Nanobody design against a VapC toxin family PIN domain ribonuclease

The target is a VapC toxin family PIN domain ribonuclease: MRLFIDTTAFVALEDEDDKEHKAALDYREKIRQGKTPFRALYTSNYILDEVFTLLRLKLSHRATLAFEENIKRSKILRILRVTPEIENVAWNIFKKYSDKDFSFTDCTSFALMEQEAISTAFTFDKHFQQYGFQTVP

The starting nanobody, numbered sequentially rather than by an antibody scheme, is: QVQLVESGGGLVQPGGSLRLSCVDSRSISSVKIVNWYRQAPGKERELVAALDPDGEASYADSVKGRFTISRDNAKNTVYLQMRDLKPEDTAVYYCNLWRGKGPGPDPWGQGTQVTVSS

Folding the sequences together gives this model.
């Protein structure tokens, strides 16, 4: 089973002071222990851009470098590339849902998840569920 | 409206078997991912089985080898075959059908109760 990891989950995992820190750690442990069907983890270069920016601002330059090193070492995390084709799809989603507070980055995640048949996101952002994905924890 | 109905639950002794069914008022031929969740009293709803678009099944380790997820598009039905049931499998079971479209989640069905006790 495939799982998409959103910005809010990464930040919650890395920031001890994040209100979702414990919930994020507990769920990561459930995945590691095989208590879920999730075996393949995905994110995107747009998500990582947001995470790097937030970690640099909230924590430190050193914490951001440590995070990137961990991402590079991961054997189960795949980084999807937001291509021009995905950007076009994301832009159409963004235009279509003027009554939602979707960011453009959210729309790129939605487009990638649709393309890759990923129905569940590891996130604390309500927008994934609003669009029609399941969310964990 | 969209109606998703789980059935086939009941009371069973440890080691017993049940087959859960999930029927949707819409055609399931467009369904890309089938999910089965369960929720025990006082616990969060948890994903236990999934069927991807390629027909590959994934399971939580606690049910792997005992549960089998499947679908029958001709009968418009998805299944969870449960064997060697254990007291810890006691929960309400829910199906979830993902079609890869936005916006908005389909509502949960009522679920079907599975109770495993001696």

All structures and binding effects described here are computed predictions, not laboratory measurements.

The first mutant is G100H in the binder's CDR3, where the glycine grazes target E114. It is predicted to bind far more loosely than the starting design, which remains the template for further mutations. The histidine cannot be placed reliably, but the loop may need glycine's small size or backbone freedom.

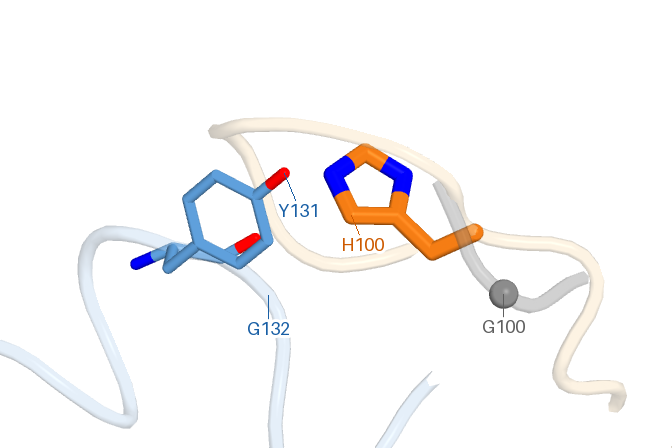
G100H is shown near target Y131 and G132, with the old residue gray, the new one orange and the target's residues blue. These views use one predicted model apiece and draw its polar contacts as dashes; the text goes by what most predictions agree on, which may be fewer bonds.

In I33K/P53L/G102A, binder I33 in CDR1 starts against target S119, P53 in CDR2 against target A117, and G102 in CDR3 lightly against target Y97, E114 and Y131. The set seems to hurt predicted binding badly and is dropped. No dependable complex emerges. Each mutation adds length or bulk, so crowding is plausible, though none can be blamed individually.

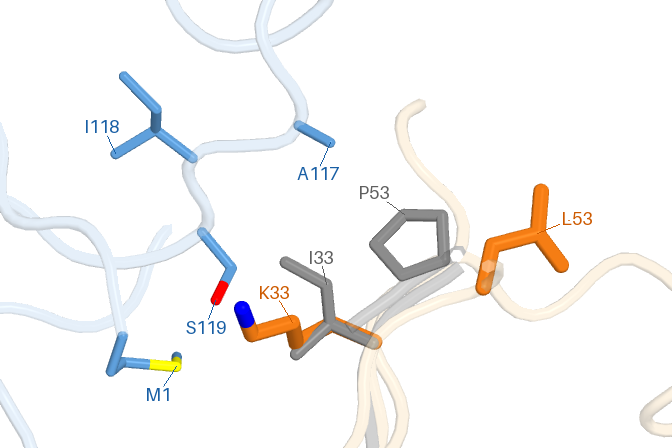
I33K and P53L are laid onto the template's pose near target M1, A117, I118 and S119.

I33L/P53Y/G104P changes the same neighbors of target S119 and A117, along with CDR3's G104, which makes a backbone-to-backbone hydrogen bond with target Q130. The computed verdict is a large impairment, and the template stands. The binder shifts: L33 only skims the target, Y53 finds no lasting partner, and P104 lies against target G132 and F133. Binder L47 leaves target P37 and F38, and binder K64 approaches the like-charged target R39. Proline cannot donate a backbone hydrogen bond, which may contribute.

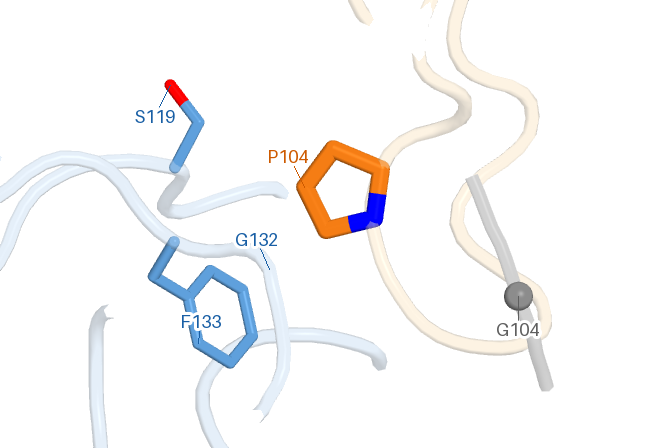
G104P is shown near target S119, G132 and F133, with the old binder laid onto the new pose.

S30D/Y59N/P105L replaces a CDR1 serine with no lasting target contact, a CDR2 tyrosine whose backbone hydrogen-bonds to target R39, and a CDR3 proline resting on target Q129. In this binder, the combination boosts predicted binding and becomes the template. D30 remains unengaged and N59 keeps the backbone bond, while L105 reaches across target Q129, G132, F133 and Q134. Binder Y37 now meets target Q134, and binder W98 hydrogen-bonds to the backbone of target G132. Leucine's wider coverage is an appealing explanation, but it is not tested alone.

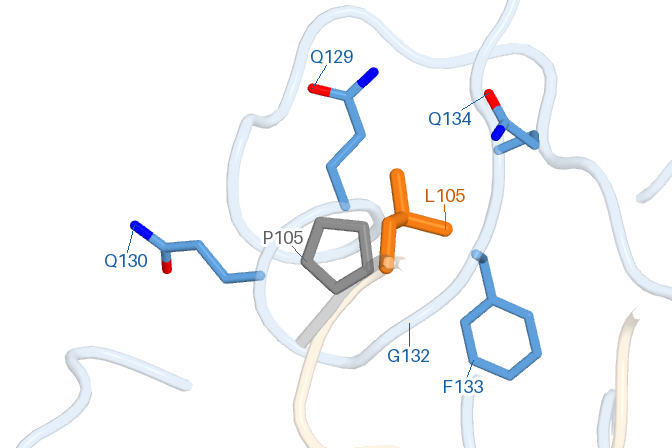
P105L is shown with target Q129, Q130, G132, F133 and Q134.

I33M/L105F alters that leucine together with binder I33, which now only brushes target M1, A117 and S119. The mutant is expected to be far looser than the template and is set aside. Its placement is uncertain; the longer methionine, the rigid aromatic ring or both may fit poorly.

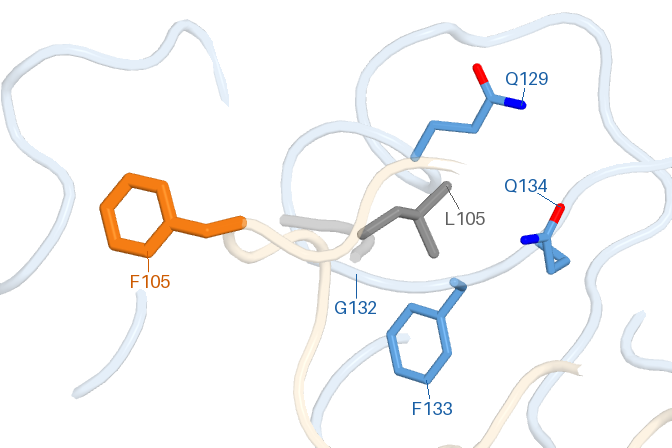
L105F is laid onto the template's pose beside target Q129, G132, F133 and Q134.

S58G removes a CDR2 side chain from a residue that lies against target M1 and hydrogen-bonds to its backbone. It seems not to matter for predicted binding, so the template keeps serine. G58 makes only faint contact with target M1 and P37. Binder D52 takes over from L47 against target M1, and binder P103 settles against target Y97, perhaps offsetting the lost bond.

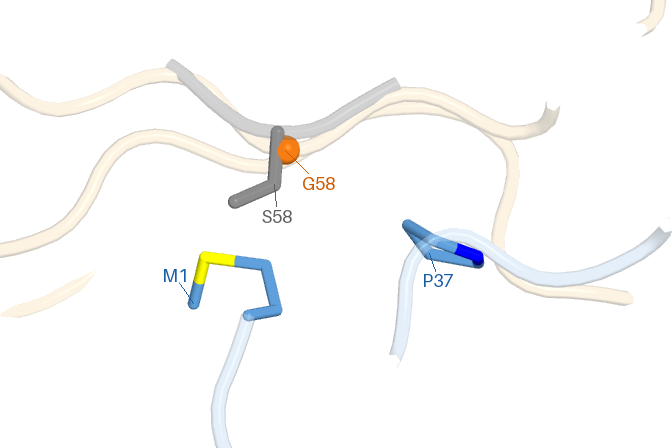
S58G is shown next to target M1 and P37.

In N35Y/N59K/G102Y, binder N35 starts near target M1 and S119, N59 holds the backbone bond to target R39, and G102 skims target Y97, E114 and Y131. The predicted verdict is severe impairment, and none of the mutations is kept. The complex cannot be modelled reliably. Two added rings could crowd the interface, and lysine might be repelled by target R39.

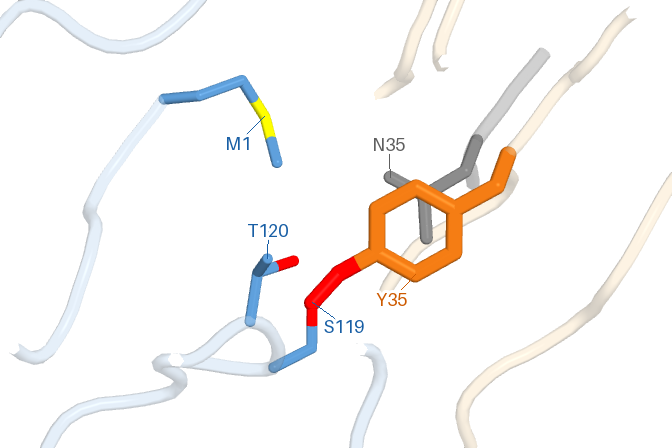
N35Y is shown with target M1, S119 and T120.

G102D changes only the binder glycine beside target Y97, E114 and Y131. It sharply reduces predicted binding and is discarded. There is no trustworthy pose to inspect. Repulsion from target E114 is possible, but alanine and tyrosine here also belong to much weaker predicted binders, so a need for glycine's size or flexibility fits more broadly.

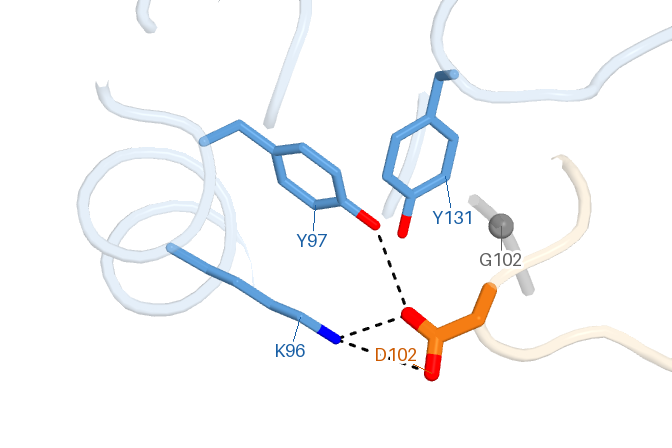
G102D is shown near target K96, Y97 and Y131.

I33V trims one carbon from the binder residue brushing target M1, A117 and S119. The mutant is predicted to be tighter than the template and replaces it. V33 nestles against target S119, binder D54 forms a salt bridge with target R2, and binder P103 engages target Y97 and Y131. In exchange, binder Y37 and L105 leave target Q134, and binder G104 loses a backbone bond to target Y131. The shorter branched side chain probably lets the surrounding loops seat better.

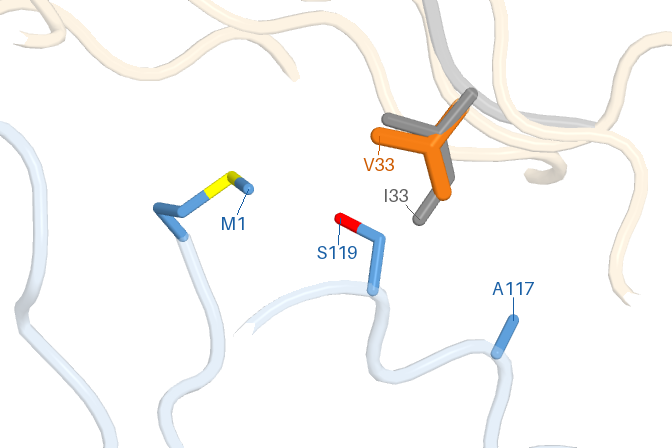
I33V is shown with target M1, A117 and S119.

N96S shortens a CDR3 residue in light contact with target Q134. It seems to hurt predicted binding, so asparagine stays. Serine touches Q134 just as lightly. Binder G104 and L105 regain the contacts lost with I33V, while binder P103 leaves target Y131. These contacts do not clearly explain the decline.

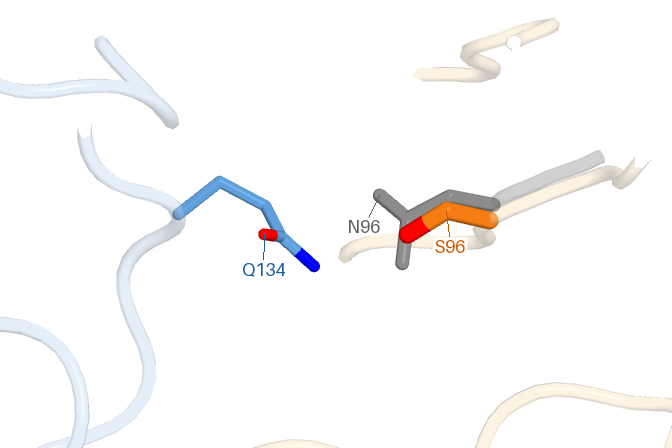
N96S is shown beside target Q134.

S58Y puts an aromatic ring in place of the binder serine bonded to the backbone of target M1. The computed verdict is a large impairment, and the mutation is dropped. Y58 lies against target T36 and P37 instead, while binder L47 loses target M1 and F38, and binder P53 loses target A117. Since glycine is tolerated here, bulk is a likelier cause than the missing hydrogen bond.

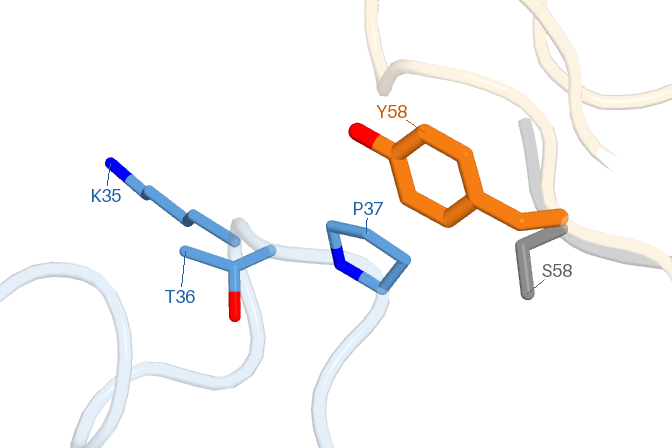
S58Y is shown near target K35, T36 and P37, with the old binder laid onto the new pose.

D54E/S58G alters CDR2's salt bridge to target R2 and its hydrogen bond to target M1. In this binder, the pair boosts predicted binding and is carried forward. E54 has no persistent partner, G58 grazes target M1 and P37, and binder D52 again replaces L47 against M1. The contacts offer no clear reason for the gain. S58G alone is neutral on an earlier template, so the benefit could come from E54, the pairing or the V33 background.

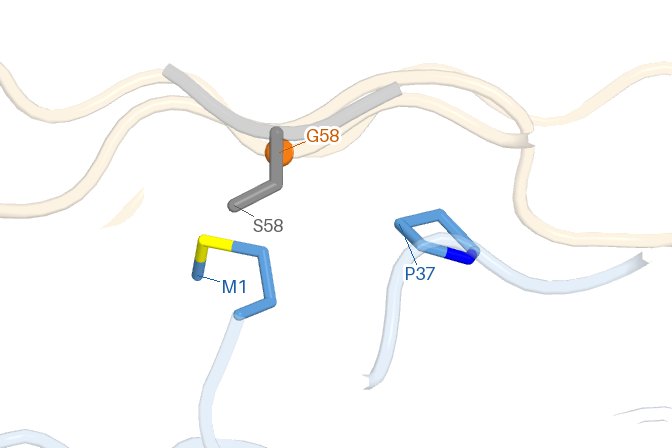
S58G is shown with target M1 and P37.

A50I/W98I/P103L changes binder A50, which rests on target M1, P103, which lies against target Y97 and Y131, and W98, which spans target A117, I118, S119 and F133 and bonds to the backbone of G132. The mutant is expected to be far looser than the template and is not kept. No reliable pose results. Isoleucine lacks both tryptophan's broad ring and its hydrogen-bond donor, a plausible cost, although the other mutations may share responsibility.

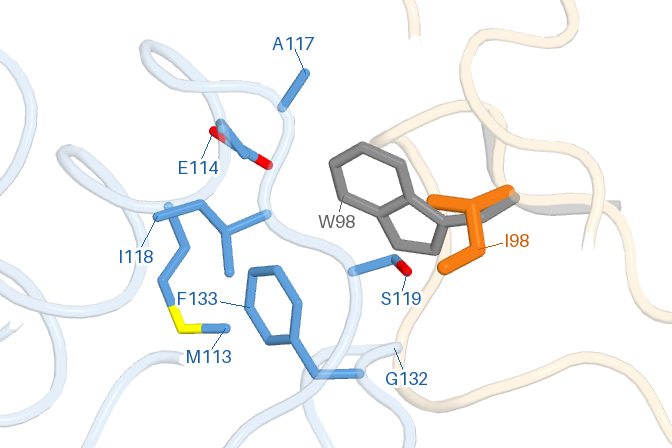
W98I is laid onto the template's pose among target M113, E114, A117, I118, S119, G132 and F133.

In V33F/A50T/E56D, binder V33 starts against target S119, A50 against target M1, and E56 at the fringe of M1. The set seems to hurt predicted binding greatly, leaving the template unchanged. The modelled complex is unreliable, and larger side chains at 33 and 50 may overfill the space.

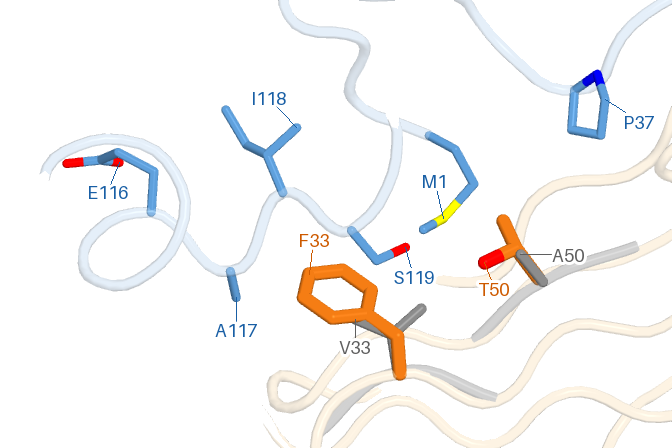
V33F and A50T are laid onto the template's pose near target M1, P37, E116, A117, I118 and S119.

V33L lengthens the binder side chain against target S119. The predicted verdict is again severe impairment, so valine stays. The binder has no dependable placement. Leucine is isoleucine's isomer, which suggests that shape matters as well as size: valine and isoleucine branch next to the backbone, whereas leucine carries its bulk farther out.

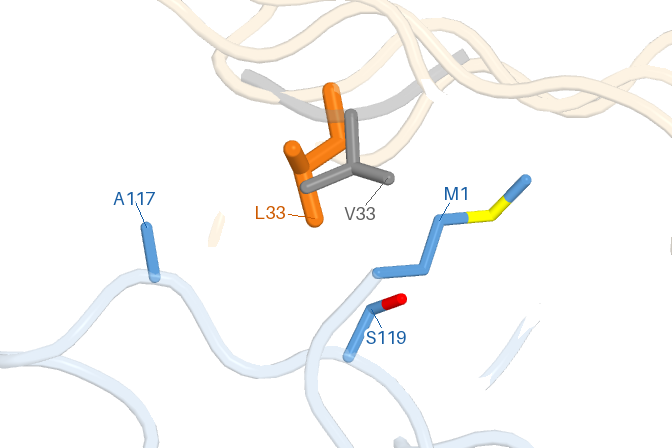
V33L is shown with target M1, A117 and S119.

The best design carries S30D/I33V/D54E/S58G/Y59N/P105L and is predicted to bind far better than the start, with a confidently modelled interface: QVQLVESGGGLVQPGGSLRLSCVDSRSISDVKVVNWYRQAPGKERELVAALDPEGEAGNADSVKGRFTISRDNAKNTVYLQMRDLKPEDTAVYYCNLWRGKGPGLDPWGQGTQVTVSS

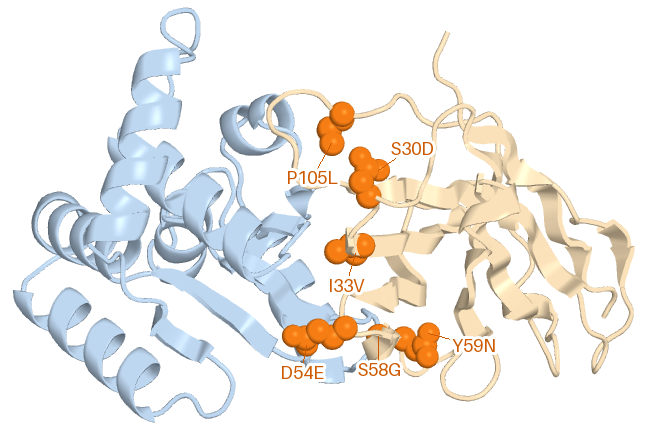
The final complex is shown with the target pale blue, the binder pale orange and the side chains that differ from the start as orange spheres.

The predictions favor a binder that covers the target's A117 to S119 loop with compact residues and one broad ring. Valine at binder 33 is the best-supported choice, with P53 beside it and W98 bridging to target G132 and F133. In CDR3, they favor glycine at 100 and 102 and asparagine at 96. The best design also keeps P103 against target Y97 and Y131, G104 bonded to target Q130, L105 across target Q129, G132 and F133, and W108 against target Q134, though these are not tested singly.

Around target M1, the predictions favor a small residue at binder 58, with A50 and D52 providing contact. The target's G34 to R39 loop is held by binder L47 and A60, the backbone of N59, and the acidic D61, which pairs with target R39; of these, only position 59 is varied. Neither the salt bridge to target R2 nor the hydrogen bond to target M1 appears essential. The changes to avoid are longer or bulkier residues at binder 33, an aromatic ring at 58, and added side chains at 100 or 102.